Student: The target is a DUF1850 domain-containing protein from Phyllobacteriaceae.

Target sequence: MITIQRRRHGILLSAMAALVWACIEATAGQPSGERAADCGWWLDMVRPRSGAPLMRVPLEADRPRFALTYTHSVFRTPVESRYRIVAGAIVQDAEVYTDPGYGMESTTDDPTQRLERIDGHLQLALERPIANLVVRVQAAQNNRLIALEPVDLGQRFGDGPIALRPVRFCPR

Starting minibinder: DDDDNDPEFYAALEEELKDDPWFKLEMKMLRLFMEKKGLDKLPNGPEIYEKLKRMKLKHHYNNHGDFSKLQ

Predicted complex (target, then binder):
């Protein structure tokens, strides 16, 4: 006896839990078509001058985004730079400071700065297009990529420059 | 060579970032840090400020990509 599967829609009227209809999709002979629909934005990591490939990681399908984390050079606290992919381009949309200190309470009263305090973090909203995103990894900075999974860039690839490039990719 | 001592490198980087909202916030935070620590009142306060600003500029260069004038 097969349990009835229900499709989730954004409709909160899932209180229509009455079995008004059951969607059963029989997809005969479409295995590669469904996988081709898994095309998405990925992030290539390469050495910028040689083009030598290092790694390619998937991004979230509906909202392709990633972050780079590192240690602030003056405060020595974690910083997270947040990016999204917009029409094939990388756009930085936030800089997030963990526990910056130093009387930073007054920084949130400037209306020309899109700055918010959230859960002990200070978040600067940005809209900065990045044509050529390069991270110059150094052990002291604790450089990490946060995509679907975290990648410790120093541990994985050692010191030196890494270019991050959005690619449209269809895994088979 | 040591880019930390190249004044043309830092001048180009600052010029590219001078109107950037991130850079404006970082400089505001640096000034508040200097005031909180009393560093702005020292005779060598201006030298300390310039050194810390260069550290922030270099750190940004290392973490935020290539800049057109630093090719």
């Amino acid at each position: 006896m097969i349990t009835i599967q229900r499709r989730r829609h954004g409709i909160l009227l899932s209180a229509m839990a009455a079995l008004v209809w059951a969607c059963i999709e029989a997809t005969a002979g479409q295995p590669s078509g469904e996988r081709a629909a898994d095309c998405g934005w990925w992030l290539d990591m390469v050495r910028p001058r040689s083009g030598a490939p290092l790694m390619r990681v998937p991004l979230e399908a509906d909202r392709p985004r990633f972050a780079l984390t590192y240690t602030h050079s003056v405060f020595r606290t974690p910083v997270e730079s947040r990016y999204r992919i917009v029409a094939g381009a990388i756009v930085q949309d936030a800089e997030v400071y963990t526990d910056p200190g130093y009387g930073m309470e007054s920084t949130t009263d400037d209306p020309t700065q899109r700055l918010e305090r959230i859960d002990g973090h200070l978040q600067l909203a940005l809209e900065r297009p990045i044509a050529n995103l390069v991270v110059r990894v150094q052990a002291a900075q604790n450089n990490r990529l946060i995509a679907l999974e975290p990648v410790d860039l120093g541990q994985r690839f050692g010191d030196g420059p890494i270019a991050l490039r959005p690619v449209r990719f269809c895994p088979r | 060579d040591d880019d930390d001592n190249d004044p043309e490198f830092y001048a180009a980087l600052e010029e590219e970032l001078k109107d950037d909202p991130w850079f404006k916030l970082e400089m505001k935070m640096l000034r508040l840090f200097m005031e909180k620590k009393g560093l702005d009142k020292l005779p060598n306060g201006p030298e300390i400020y310039e050194k810390l600003k260069r550290m922030k500029l270099k750190h940004h260069y290392n973490n935020h990509g290539d800049f057109s004038k630093l090719q």

The structures and binding effects, however believable, are predictions rather than measurements.

How does the binder fare with Trp22Lys and Phe33Asn, both in helix 2?

Tutor: It ranks about the same, so the starting design remains the template, the best so far on which each mutant is built. Trp22 lies against the target's Glu95 and hydrogen-bonds to Tyr97. Lysine bonds to Gln92 instead and touches Glu95, Leu124 and Leu126. Asn33 trades phenylalanine's packing against target Phe75 and Tyr102 for a hydrogen bond to Tyr102.

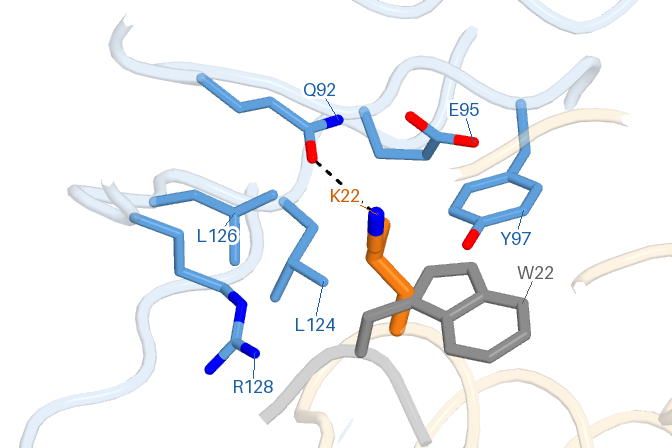
Trp22Lys near target Gln92, Glu95 and Tyr97, with the old side chain gray, the new one orange and target residues blue. The close-ups each come from a single predicted structure, whose polar contacts are dashed; the text goes by what most predictions agree on, which may be fewer bonds.

Student: What about Asn62Arg in helix 3, with Asp66Glu in the following loop?

Tutor: Predicted binding holds level, and neither is kept. Arg62 retains the backbone hydrogen bond with target Arg136 but brings like charges together, while Glu66 loses a backbone bond with target Asn132. The binder also shifts its pose.

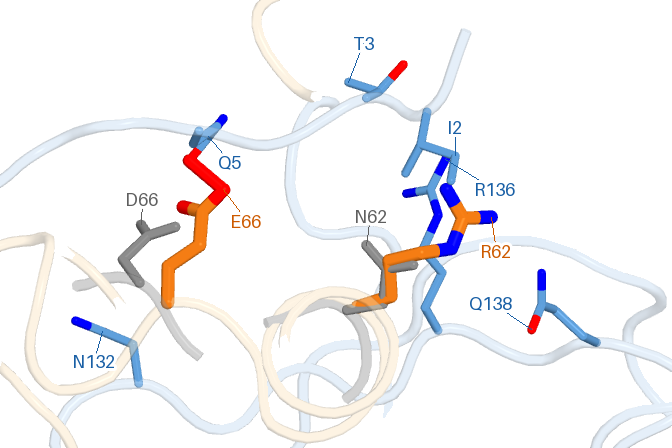
Asn62Arg and Asp66Glu near target Asn132 and Arg136, with the old binder laid onto the new pose.

Student: And Leu52Ile, in helix 3?

Tutor: The ranking hardly moves, so the template stays. Either side chain only grazes the target's Val74.

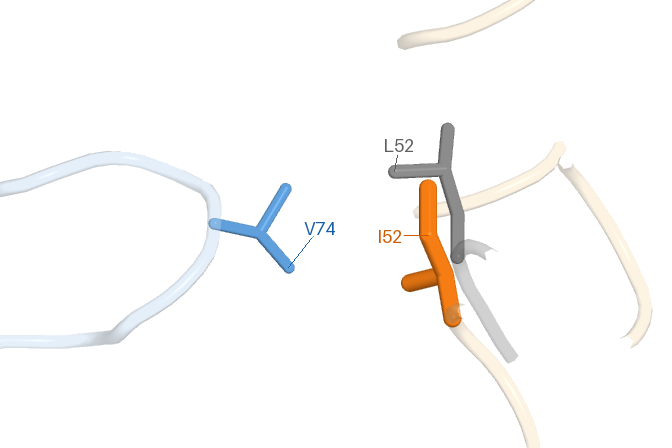
Leu52Ile beside target Val74.

Student: What do Lys28Leu and Lys36Ser do in helix 2?

Tutor: They bring no predicted gain or loss and are set aside. Position 28 exchanges a salt bridge with target Asp110 for packing against Thr107, possibly an even trade. Neither residue at 36 has a lasting contact with the target here.

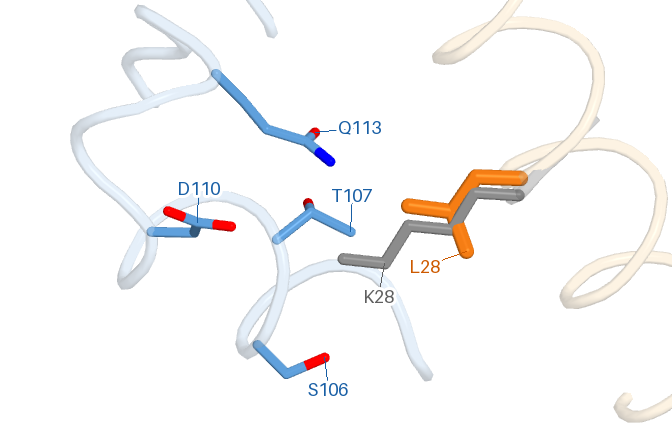
Lys28Leu near target Thr107 and Asp110.

Student: How does Asn62Trp compare?

Tutor: It is an equivalent predicted binder, so Asn62 stays. Tryptophan still rests against target Arg136, but the backbone hydrogen bond goes, as do some contacts between binder Tyr61 and that arginine. A new backbone bond from binder Asn63 to target Val134 may compensate.

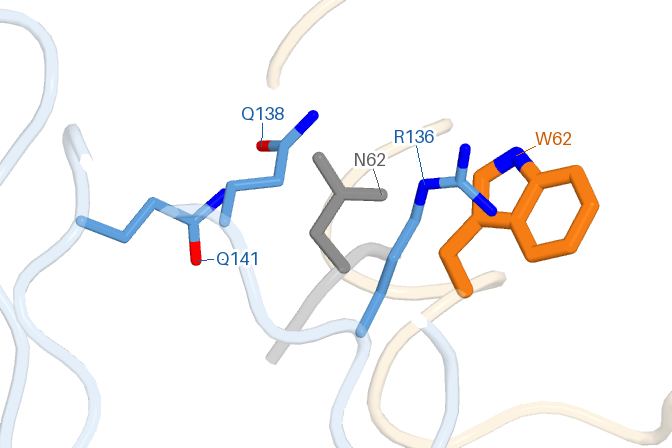
Asn62Trp near target Arg136, Gln138 and Gln141.

Student: What happens with Lys56Ile, in helix 3?

Tutor: The modelled interaction gets much stronger, and this mutant becomes the template. Lysine hydrogen-bonds to target His72 and leans on Val74, whereas isoleucine keeps just the Val74 contact. Nearby, binder Met55 now meets Val74 too, and binder His59 hydrogen-bonds to target Ser73. A nonpolar side chain probably suits the valine better, since burying a charge means stripping away its water.

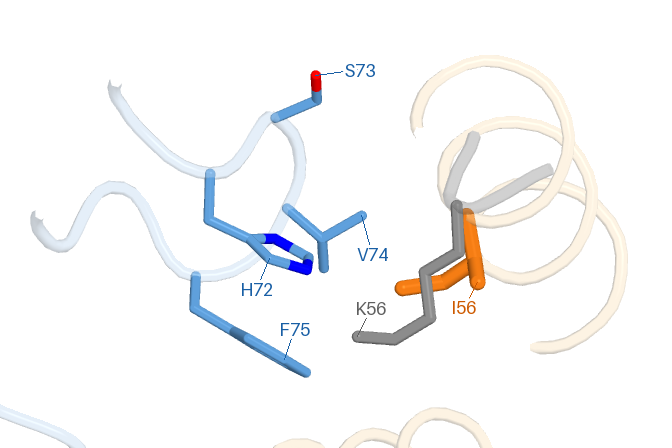
Lys56Ile near target His72, Ser73, Val74 and Phe75.

Student: And Lys36Val?

Tutor: That is a large predicted loss, so Lys36 stays. In this template lysine lies against target Tyr102, and so does valine, but binder His59 loses its bonds to target Ser73. Valine branches right next to the backbone, which helices tend to disfavor, so it may disturb how the binder sits.

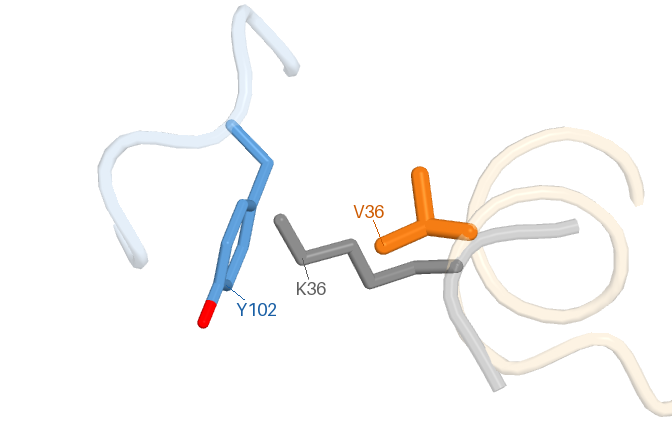
Lys36Val beside target Tyr102.

Student: What about Leu25Ser in helix 2 together with Tyr61Asp in helix 3?

Tutor: This mutant ranks far lower and is dropped. Leu25 nestles among the target's Thr107, Gln113, Leu115 and Leu124, a patch that the small, polar serine scarcely reaches. Asp61 replaces tyrosine's packing and hydrogen bonds to target Arg136 with a salt bridge. Lost packing at either site could be responsible, and the pair does not separate them.

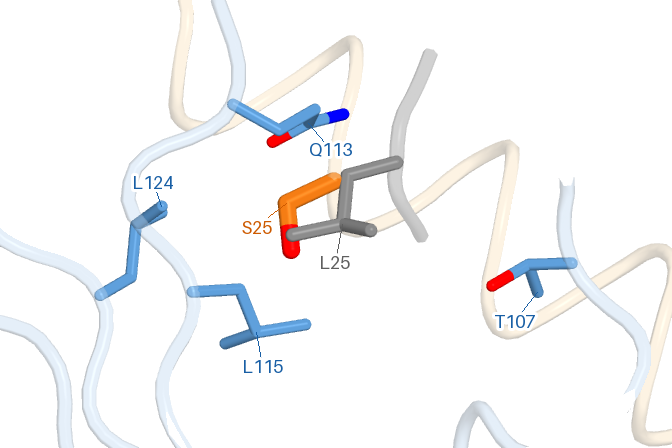
Leu25Ser near target Thr107, Gln113, Leu115 and Leu124.

Student: How does His59Asn fare, in helix 3?

Tutor: It is a better predicted binder and takes over as the template. Histidine sits against the target's Tyr70, His72 and Ser73, hydrogen-bonding to the serine. Asparagine keeps the bond to Ser73's backbone and adds one to Gln141, while the backbone of binder Met55 also bonds to Ser73. The compact amide, both a donor and an acceptor, seems to fit this polar site better than the ring.

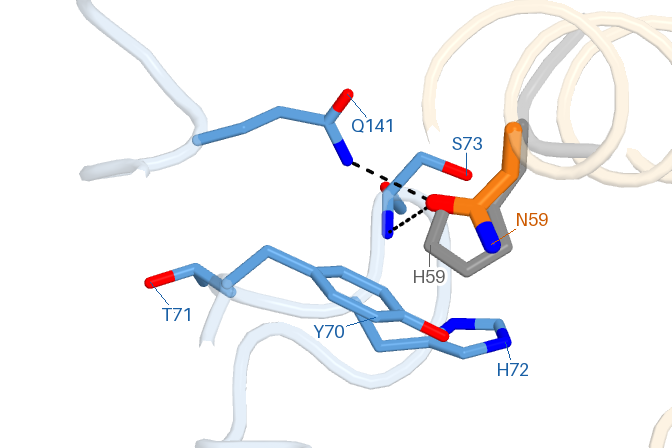
His59Asn near target Tyr70, His72, Ser73 and Gln141.

Student: What does Leu52Ile do on this template?

Tutor: Here it is expected to be a much weaker binder, so Leu52 stays. Both side chains touch target Val74, but binder Met55 loses its backbone bond to target Ser73. The contacts hardly explain so large a drop. Since the same mutation is neutral on the starting design, shape may matter more once position 52 sits closer to the valine.

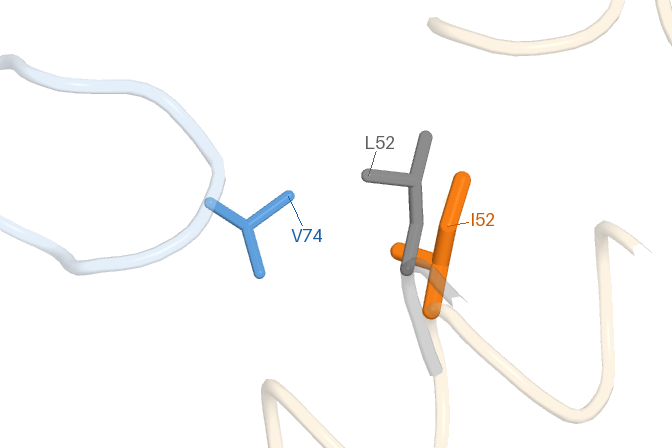
Leu52Ile beside target Val74.

Student: And Lys36Ala?

Tutor: The modelled interaction is about as strong as before, and the template stands. Alanine still touches target Tyr102. The lysine's charge and length therefore look dispensable, suggesting that the loss with valine comes from its branched shape, although the templates differ.

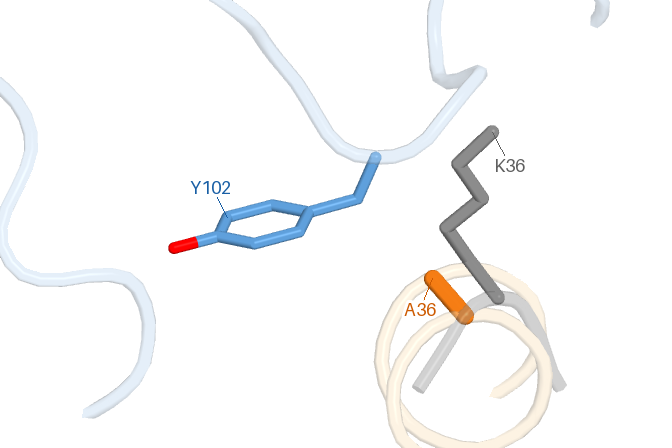
Lys36Ala beside target Tyr102.

Student: What comes of Glu26Ser, in helix 2?

Tutor: A predicted loss, so it is not kept. Glutamate lies along target Tyr97 and hydrogen-bonds to it. Serine only brushes Tyr97 and Phe75, and is probably too short to make that bond.

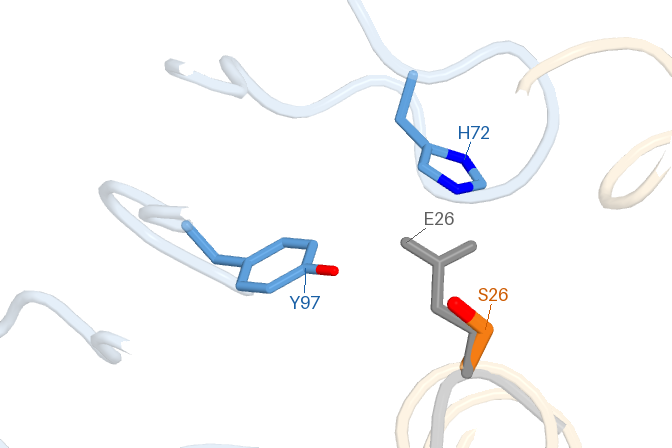
Glu26Ser near target His72 and Tyr97.

Student: How about Trp22Ile with Lys28Gln?

Tutor: The pair ranks higher, and both enter the template. Ile22 keeps contact with the target's Glu95 and Leu126, giving up tryptophan's wider reach and its bond to Tyr97. Lys28 only skims target Thr107 and Asp109 in the outgoing template, whereas glutamine settles against Met104 and Thr107 and hydrogen-bonds to the backbone of Glu105. That closer fit may help, but neither mutation appears alone, so the gain belongs to the pair.

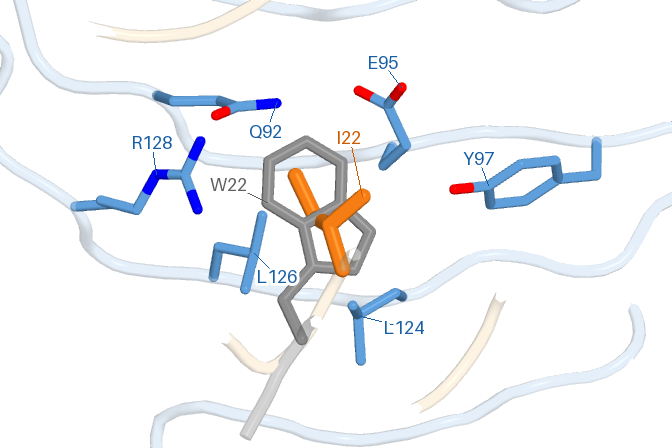
Trp22Ile near target Glu95, Tyr97 and Leu126.

Student: What does Phe67Ile do, in the loop after helix 3?

Tutor: It leaves the ranking much as it is and is not adopted. Phenylalanine makes glancing contact with target Arg136, while isoleucine rests on Val134, a nonpolar pairing that brings no evident benefit.

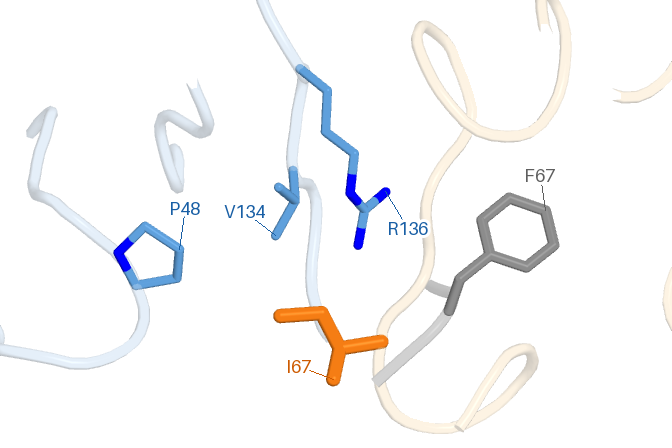
Phe67Ile near target Pro48, Val134 and Arg136.

Student: And Phe33Met?

Tutor: It is a comparable predicted binder, so Phe33 stays. The flexible methionine keeps the contact with target Phe75 and also reaches Tyr102. Meanwhile binder Leu32 and Lys36 let go of target Pro100, so the changes may cancel.

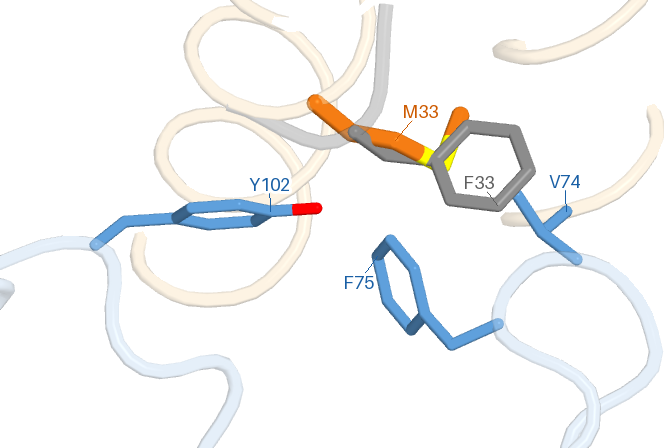
Phe33Met near target Val74, Phe75 and Tyr102.

Student: What happens with Glu26Arg?

Tutor: The modelled interaction gets weaker, and Glu26 is retained. In this template glutamate hydrogen-bonds to the target's His72 and Tyr97, despite the like charge of Glu95 nearby. Arginine lies against His72, Phe75 and Tyr97 without those bonds. Together with the serine mutant, this suggests that the site needs a hydrogen-bond acceptor with enough reach.

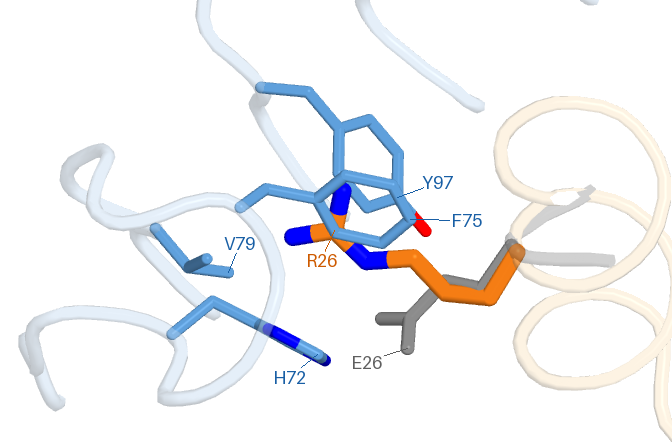
Glu26Arg near target His72, Phe75 and Tyr97.

Student: And Ile22Ser?

Tutor: It ranks level with the template, which keeps Ile22. Serine gives up the packing against target Glu95 and Leu126 and makes only faint contacts, so packing at position 22 appears to contribute little.

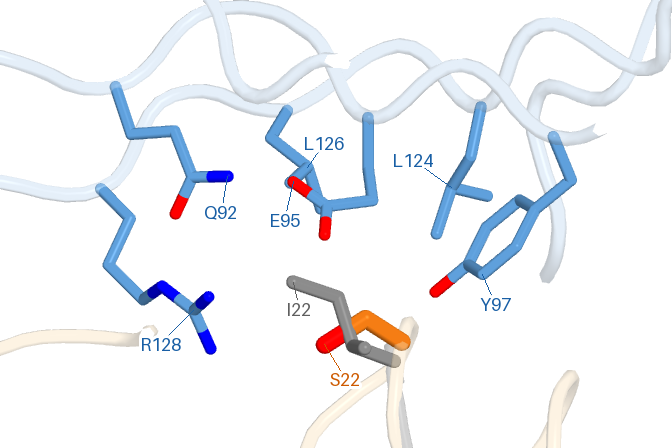
Ile22Ser near target Glu95, Tyr97 and Leu126.

Student: Which design ranks highest overall?

Tutor: The one carrying Trp22Ile, Lys28Gln, Lys56Ile and His59Asn, which is expected to be a much stronger binder than the start.

Its sequence: DDDDNDPEFYAALEEELKDDPIFKLEMQMLRLFMEKKGLDKLPNGPEIYEKLKRMILKNHYNNHGDFSKLQ

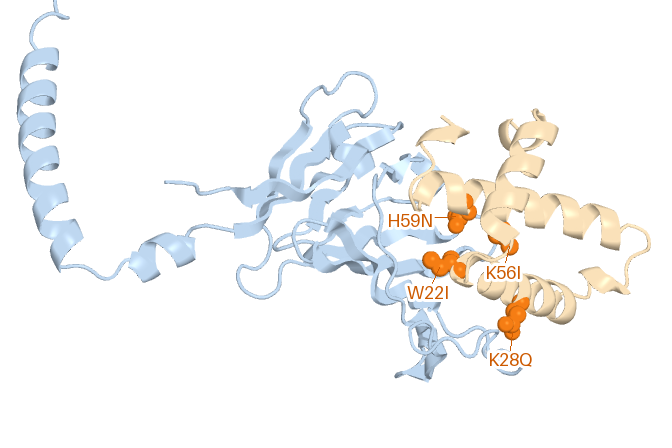
The whole final complex, with the target pale blue, the binder pale orange and side chains that differ from the start as orange spheres.

Student: So what does this target want from a binder?

Tutor: On helix 3, the predictions favor a nonpolar residue at 56 against target Val74, and a small amide at 59 bonding to Ser73 and Gln141. On helix 2, they favor glutamate at 26, reaching target His72 and Tyr97. Single mutations support each of these.

Paired mutations give less certain support to leucine at 25 against target Leu115 and Leu124, tyrosine at 61 against Arg136, and glutamine at 28 beside Met104, accompanied by isoleucine at 22. Binder Met29, against target Phe75 and Tyr97, and binder Asn63, bonding to target Gln141 and Asn143, also line the modelled interface but are never varied. Positions 22, 33, 62, 66 and 67 tolerate the replacements tried.

The predictions argue against serine or arginine at 26, Leu25Ser combined with Tyr61Asp, valine at 36, and isoleucine at 52 once Ile56 and Asn59 are present. Branching next to the backbone has to be judged site by site, since isoleucine at 56 brings a large predicted gain.